A nanobody against a Eubacteriales RNA-binding protein

The target was an RNA-binding protein from Eubacteriales, or possibly one domain of it.

Target sequence: MAKIIDLKILPEYFSPVEKGVKKFEIRYNDRDYAVGDMLILREYDGECYTGRRVAVKITYIFNGGTYGVSDGYVILSIEKIKRRDRNVKKNN

Starting nanobody (VHH), numbered sequentially along the chain: QVQLVESGGGLVQAGGSLRLACIASGRTSSIIFTAWFRQAPGKEREFVAAIVRSRGNTYYGESVKGRFTISRDNAKNTVYLQMNRLKPEDTAVYFCAADDDSGGNPARAREYSFWGQGTQVTVSS

Co-folded model of the target and the binder:
Amino acid sequence: MAKIIDLKILPEYFSPVEKGVKKFEIRYNDRDYAVGDMLILREYDGECYTGRRVAVKITYIFNGGTYGVSDGYVILSIEKIKRRDRNVKKNN
Amino acid sequence: QVQLVESGGGLVQAGGSLRLACIASGRTSSIIFTAWFRQAPGKEREFVAAIVRSRGNTYYGESVKGRFTISRDNAKNTVYLQMNRLKPEDTAVYFCAADDDSGGNPARAREYSFWGQGTQVTVSS
């Protein structure tokens, strides 16, 4: 079963993900990330959570240790989860 | 939640050494990075070093590479900063910080949720 993983994200990275422009996340792989997992990215301004969040699904994982990406890191391809899609499932 | 307490600061002559310790308590198994940052009067906070709790990967600021060594003892929930060949420009308050929810850039202070109160390091000529 796909996991739901909460992560904090700084405002400068939150905004492009929310707009659908930034389609990846670079994270140290401490969470056993898998394709199909959902990330809840909670905006954190360096002092507190702002209350904004965005849900994304992992669609592909690149393991680091090559191409200049540090060992232990992953690059997660992400797809924003559309509100309309969730509402359609609720109205079944 | 995580609480962090620093120790080992003090006054030392240039060329000398100090070892700082950061003791963590609370939900310590959730820590991804433990890091040291420093701040001199009138300057912005500067990244010093970080270590990954699980695998022990280390990261260093350019100004301290080759002189400082970060290490950890997970059984004691303690992270150490060995500072060798100290210079007057190393004078600062040194802060321990921990990250449990990001796993992002270990050098970025704004990604760290938990902070100690700091310990003063003064390097005299």
């Amino acid at each position: 079963m796909a996991k739901i993983i909460d992560l904090k994200i700084l405002p400068e990275y939150f905004s492009p993900v929310e707009k659908g422009v930034k389609k990846f996340e670079i994270r140290y792989n401490d969470r056993d990330y898998a394709v199909g997992d959902m990330l809840i990215l909670r905006e954190y301004d360096g002092e507190c959570y702002t209350g904004r969040r965005v849900a994304v699904k992992i669609t592909y994982i690149f393991n680091g240790g090559t191409y200049g990406v540090s060992d232990g890191y992953v690059i997660l391809s992400i797809e924003k989860i559309k509100r309309r899609d969730r509402n359609v499932k609720k109205n079944n | 939640q995580v609480q962090l307490v620093e120790s080992g600061g003090g006054l030392v002559q240039a060329g000398g050494s100090l070892r700082l310790a950061c003791i963590a308590s609370g939900r310590t198994s959730s820590i991804i990075f433990t890091a040291w940052f420093r701040q001199a009067p009138g300057k912005e906070r500067e990244f010093v070093a970080a270590i990954v709790r699980s695998r022990g990967n280390t990261y260093y600021g350019e100004s301290v590479k080759g002189r400082f060594t970060i290490s950890r003892d997970n059984a004691k929930n303690t992270v150490y900063l060995q500072m060798n060949r100290l210079k007057p420009e190393d004078t600062a308050v040194y802060f321990c910080a921990a990250d449990d929810d990001s796993g992002g850039n270990p050098a970025r202070a704004r990604e760290y949720s938990f902070w100690g109160q700091g310990t003063q390091v003064t390097v005299s000529s």

In the starting design, the binder's CDR3 made backbone hydrogen bonds to target strand residues K8, R27, Y28 and Y73, and reached further to target L10 and E12. CDR1 and CDR2 gathered around target Y28 and D30. All structures and outcomes here came from computational prediction, and none was measured in an assay. Each trial made one substitution in the working design, the best binder up to that point.

Trial 1. E111->P changed a CDR3 glutamate that rested against target L10 and hydrogen-bonded through its backbone to target K8. The variant was predicted to bind far less avidly than the working design. It could not be placed reliably on the target, perhaps because proline's ring restricted the backbone shape that the K8 bond required.

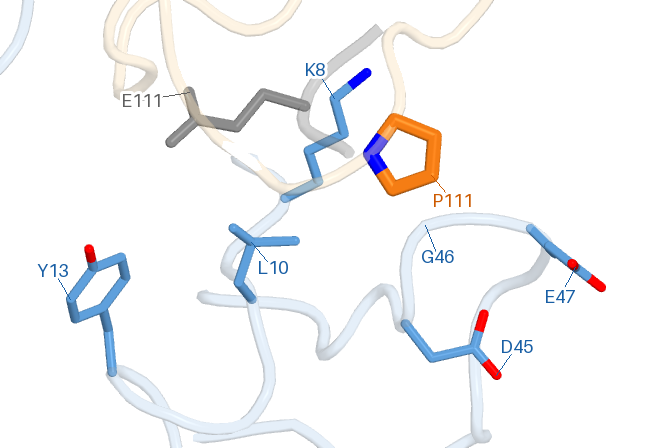
E111->P overlaid on the earlier design's pose near target K8 and L10, with the old side chain gray, the new one orange and target residues blue. The close-ups each come from a single predicted structure, whose polar contacts are dashed; the text follows the consensus of the predictions, so the two can differ.

Trial 2. S54->R replaced a CDR2 serine that only grazed target Y28. It had essentially no effect on predicted binding and was not kept. The arginine lay against target D30 and formed a salt bridge with it. An exposed charge pair may earn little more than it costs in lost hydration and flexibility.

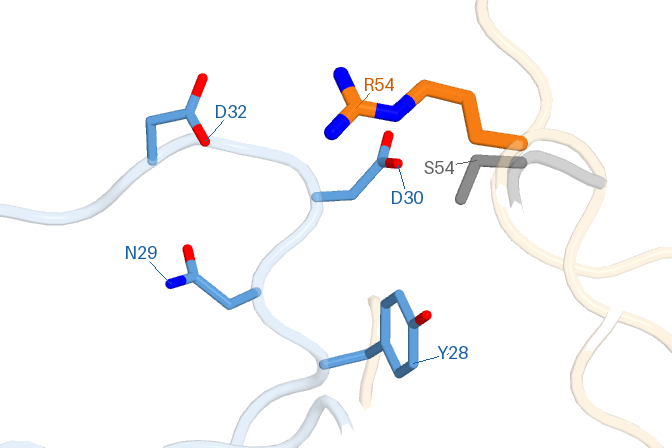
S54->R with target Y28 and D30.

Trial 3. F33->I changed the CDR1 phenylalanine that leaned on target Y28. The modelled interaction was severely undermined, and no dependable binding arrangement emerged. Isoleucine is also hydrophobic, but it probably could not replace the broad, flat face of an aromatic ring.

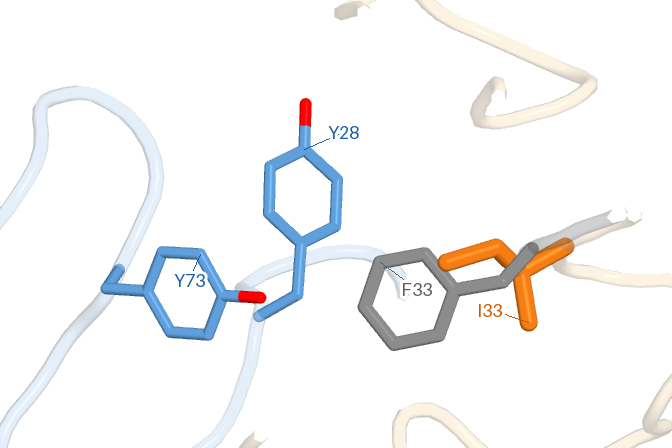
F33->I with target Y28 and Y73.

Trial 4. G103->D added a side chain to a CDR3 glycine whose backbone hydrogen-bonded to that of target Y28. The substitution sharply compromised predicted affinity. The complex became too uncertain to read contacts from. With the two backbones so close, there was plausibly no room for a side chain, particularly a charged one.

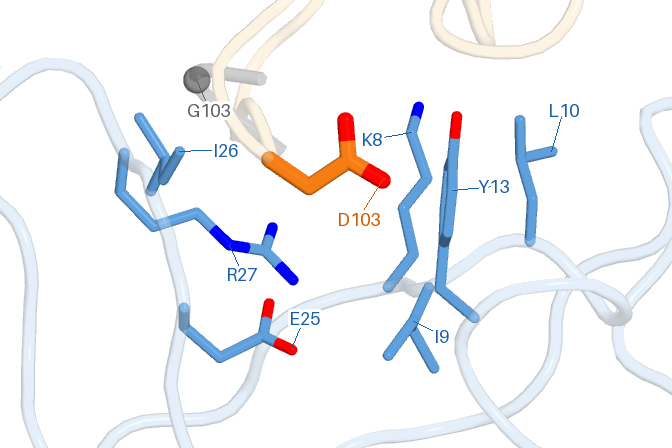
G103->D overlaid on the earlier design's pose, near target K8, I26 and R27.

Trial 5. D99->N neutralized a CDR3 aspartate that formed a salt bridge with target K8. In predicted binding, the working design held a large advantage. The variant found no convincing position on the target. Since asparagine is nearly the same size, the lost charge was the likeliest cause, whether it served the lysine or the loop's own shape.

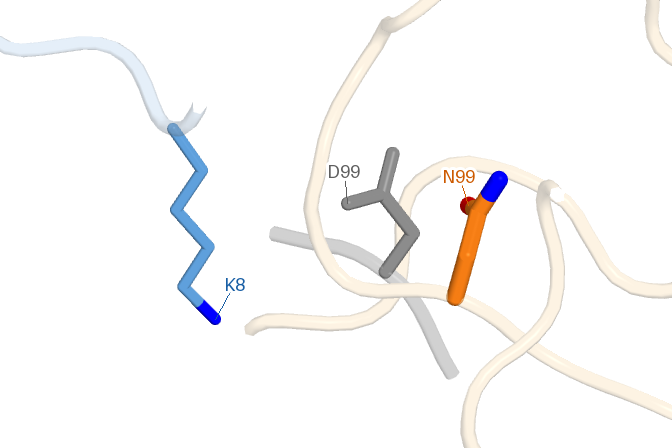
D99->N with target K8.

Trial 6. R108->D reversed the charge of a CDR3 arginine that touched three target residues: it lay on L10, formed a salt bridge with E12 and hydrogen-bonded to Y13. The substitution seemed to help binding in the prediction, and the variant became the working design. The aspartate merely brushed target L10. Elsewhere, binder D101 gained a salt bridge with target K8, while binder R110 lost a hydrogen bond to the target's D45 backbone. The local contacts did not explain the gain, though the loop may have settled better around K8.

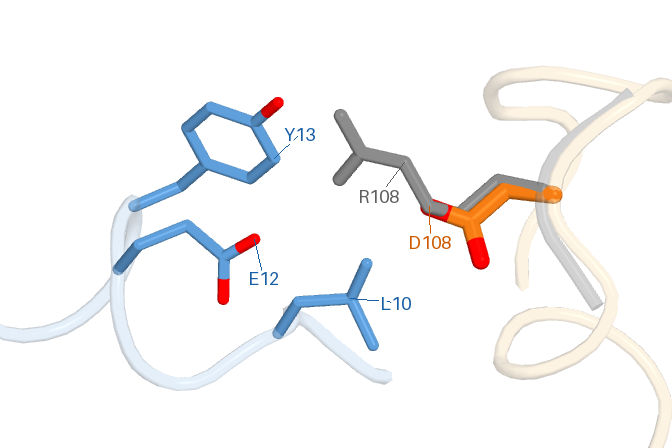
R108->D with target L10, E12 and Y13.

Trial 7. R55->T removed a CDR2 salt bridge with target D71. The variant was expected to bind about as avidly as the working design and was not adopted. Threonine hydrogen-bonded to target Y28, while binder N57 stopped resting on that residue. The gains and losses may have cancelled, and the salt bridge appeared dispensable.

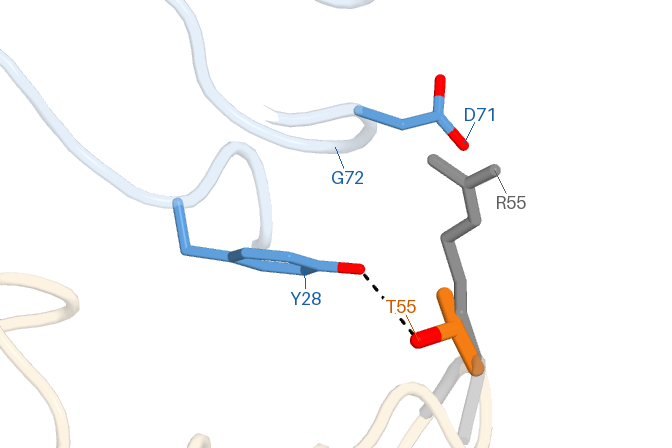
R55->T with target Y28, D71 and G72.

Trial 8. S113->A took the hydroxyl from a CDR3 serine that hydrogen-bonded to target K8. This weakened predicted binding. Alanine kept only a faint contact with the lysine, suggesting that the small polar group had been useful there.

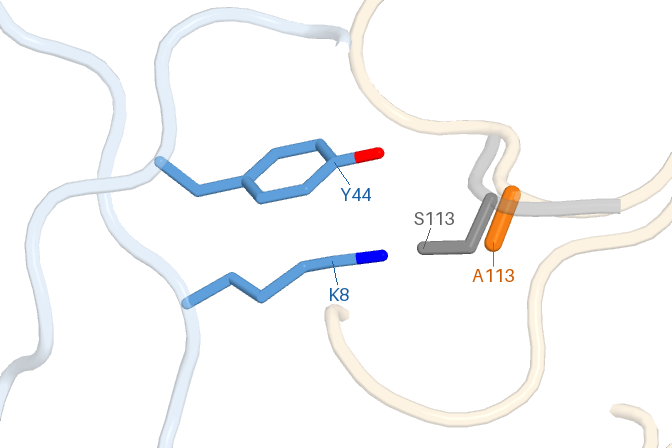
S113->A with target K8 and Y44.

Trial 9. D101->L replaced a CDR3 aspartate that held target K8 by packing, a salt bridge and a backbone-to-backbone hydrogen bond, and also hydrogen-bonded to target Y49. The computed interaction was undermined. Leucine retained only the backbone bond, and binder R55 lost its salt bridge with target D71. A hydrocarbon side chain presumably could not satisfy the charged and polar partners of the aspartate.

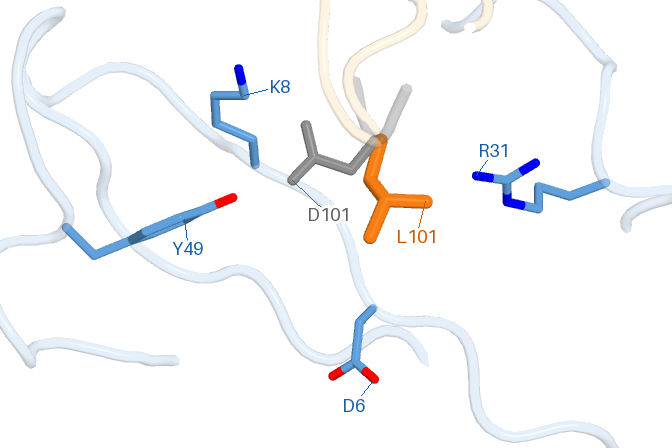
D101->L with target K8, R31 and Y49.

Trial 10. P106->G changed a CDR3 proline at the fringe of target Y73. The substitution heavily compromised predicted affinity. Glycine touched Y73 just as lightly, while binder E111 gained packing against target L10 and binder N57 lost its packing against target Y28. These shifts hardly accounted for so large a drop, so the proline may have served mainly to stiffen the loop.

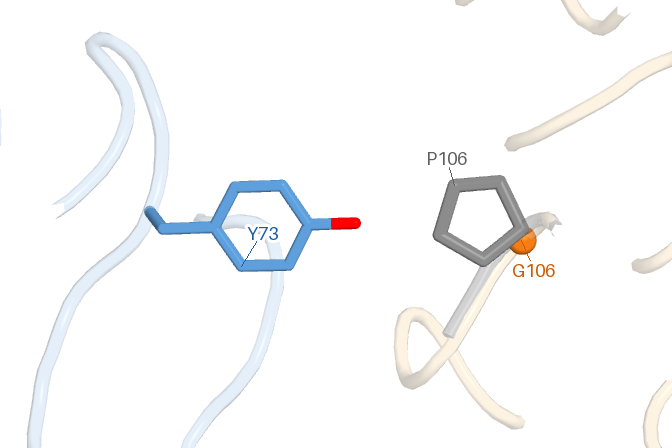
P106->G with target Y73.

Trial 11. F33->L returned to the CDR1 ring that lay against target Y28. The predicted advantage went to the working design by a wide margin. Leucine made no lasting contact with the target. Binder D101 also lost its salt bridge to target K8 and its bond to target Y49, and its backbone-to-backbone bond with K8 gave way to a different hydrogen bond. Together with the isoleucine result, this suggested that the ring did more than supply a hydrophobic surface, and perhaps helped position CDR3.

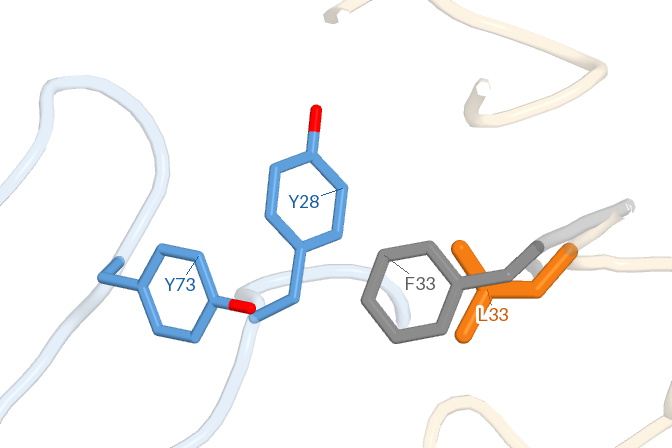
F33->L with target Y28 and Y73.

Trial 12. D101->W put a large aromatic in place of the CDR3 aspartate bonded to target K8 and Y49. It appeared to hurt binding in the model. Tryptophan lay against both residues and made a backbone hydrogen bond to target R31, but the aspartate's polar bonds were gone, as was the salt bridge from binder R55 to target D71. Added surface apparently did not make up for the lost charge pair and hydrogen bonds.

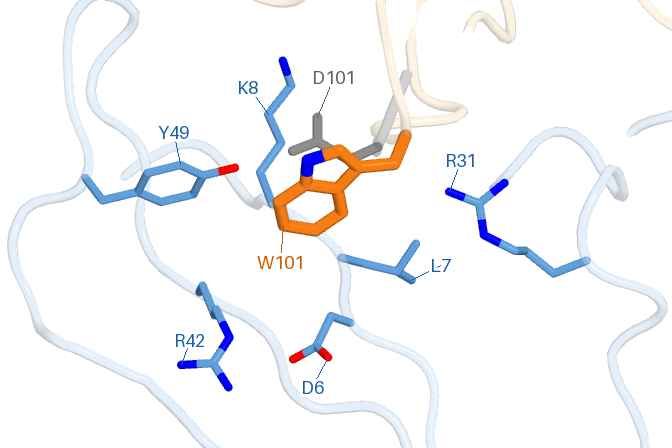
D101->W with target K8, R31 and Y49.

Trial 13. Y112->W enlarged a CDR3 tyrosine in only glancing contact with target K8 and Y44. The variant was expected to bind much less avidly than the working design, and its placement on the target was unreliable. Such light contacts did not explain the loss. The bulkier ring may have disturbed the packing that supported CDR3.

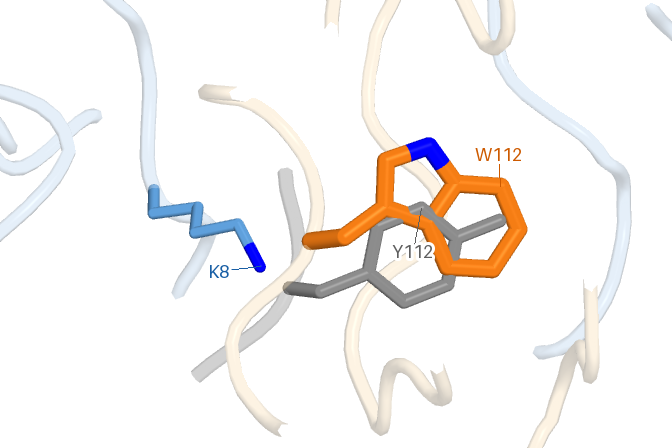
Y112->W with target K8.

Trial 14. V52->T swapped a methyl for a hydroxyl on a CDR2 valine that sat against target Y28. It improved predicted binding and was carried forward in the working design alongside R108->D. Threonine preserved the packing and added a hydrogen bond to Y28. Its nearly identical shape probably let it gain a polar contact without disturbing the fit.

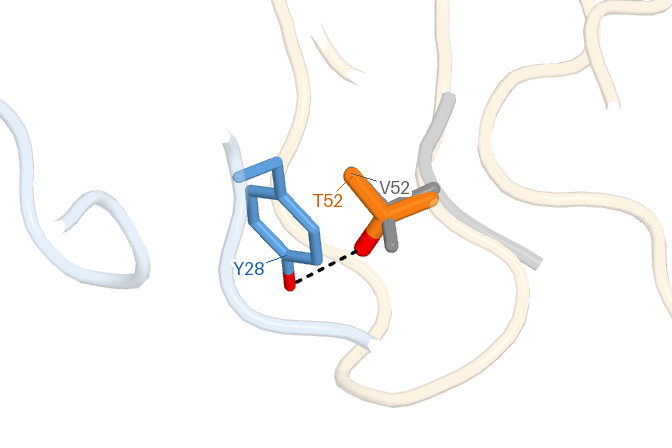
V52->T with target Y28.

Trial 15. R110->Y replaced a CDR3 arginine that lay across target L10 and G46 and formed a salt bridge with E12 in a target helix. The predicted interaction was badly undermined. Tyrosine kept only the L10 contact, and a salt bridge regained between binder D99 and target K8 did not compensate. With binder R108 already replaced, this arginine had supplied the only salt bridge to E12, which may explain the size of the loss.

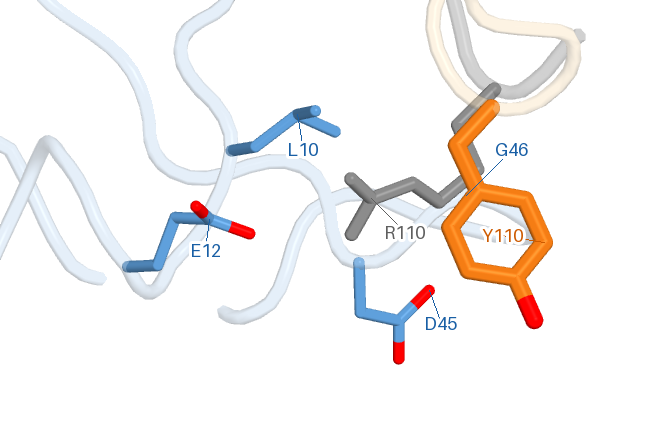
R110->Y with target L10, E12 and G46.

Trial 16. Y59->Q exchanged a CDR2 tyrosine that rested on target Y73 for a flexible polar residue. This compromised predicted affinity. Glutamine held no consistent contact with the target, which suggested that Y73 was better served by a neighboring ring.

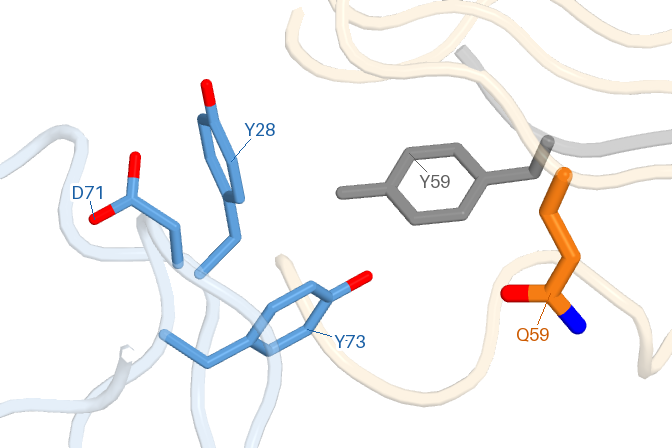
Y59->Q with target Y28, D71 and Y73.

Trial 17. N57->L changed a CDR2 asparagine that packed against target Y28 and hydrogen-bonded to both it and target D71. The computed comparison of binding favored the working design. Leucine only skimmed target Y28, D71 and G72. Binder S54 picked up a hydrogen bond to Y28 and binder D99 a salt bridge to target K8, but these apparently could not replace the amide's bridging of two target residues.

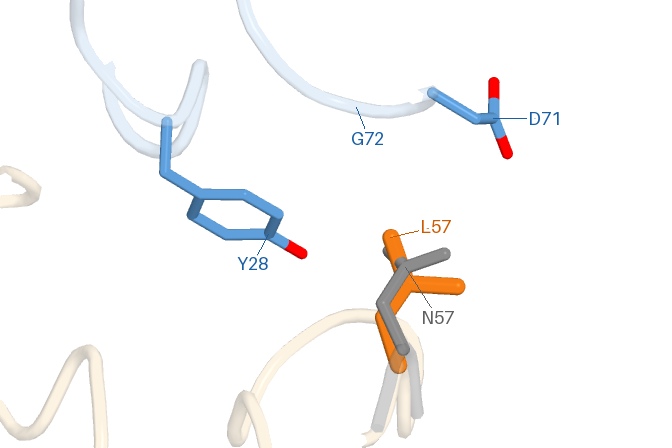
N57->L with target Y28, D71 and G72.

Trial 18. D101->I placed a branched hydrophobic residue where the CDR3 aspartate engaged target K8 and Y49. It seemed to hurt predicted binding. Isoleucine lay against K8 and made a backbone hydrogen bond to target R31, while binder D100 lost its own bond to R31. As with leucine and tryptophan, the K8 salt bridge and Y49 hydrogen bond disappeared, making their loss the likely common cause.

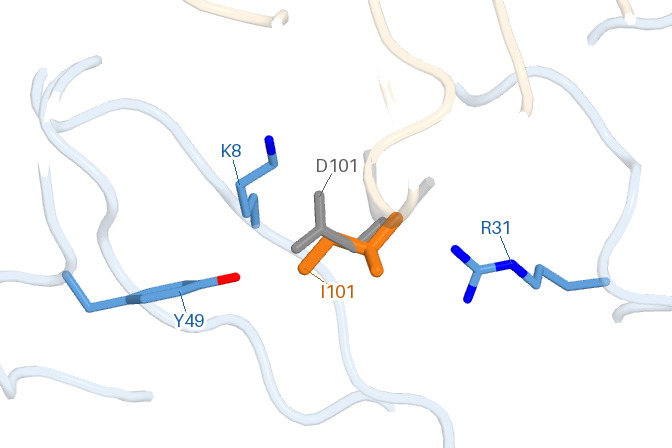
D101->I with target K8, R31 and Y49.

The best design overall combined R108->D and V52->T. It was predicted to bind better than the starting nanobody, although its modelled interface was only moderately certain.

Final sequence: QVQLVESGGGLVQAGGSLRLACIASGRTSSIIFTAWFRQAPGKEREFVAAITRSRGNTYYGESVKGRFTISRDNAKNTVYLQMNRLKPEDTAVYFCAADDDSGGNPADAREYSFWGQGTQVTVSS

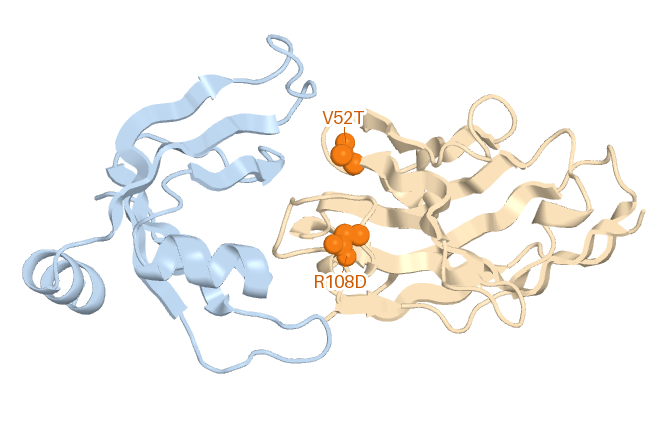
The whole final complex, with the target pale blue, the binder pale orange and the side chains that differ from the start as orange spheres.

The predictions favored a binder that surrounded target K8 with acidic and polar groups: aspartate at 101, serine at 113, and aspartate at 99, even though its salt bridge came and went. Around target Y28 and Y73, they favored aromatic rings at binder positions 33 and 59, with small hydrogen-bonding side chains at 52 and 57. Target L10 and E12 were best met by arginine at binder 110, while aspartate was preferred to arginine at 108. Salt bridges from binder 54 or 55 brought no clear benefit.

The predictions also favored preserving the shape of CDR3, with glycine at 103, proline at 106 and tyrosine at 112. The changes to avoid were proline at 111, hydrophobic replacements for the polar side chains at 57, 101 and 113, and loss of the rings that faced the target's tyrosines.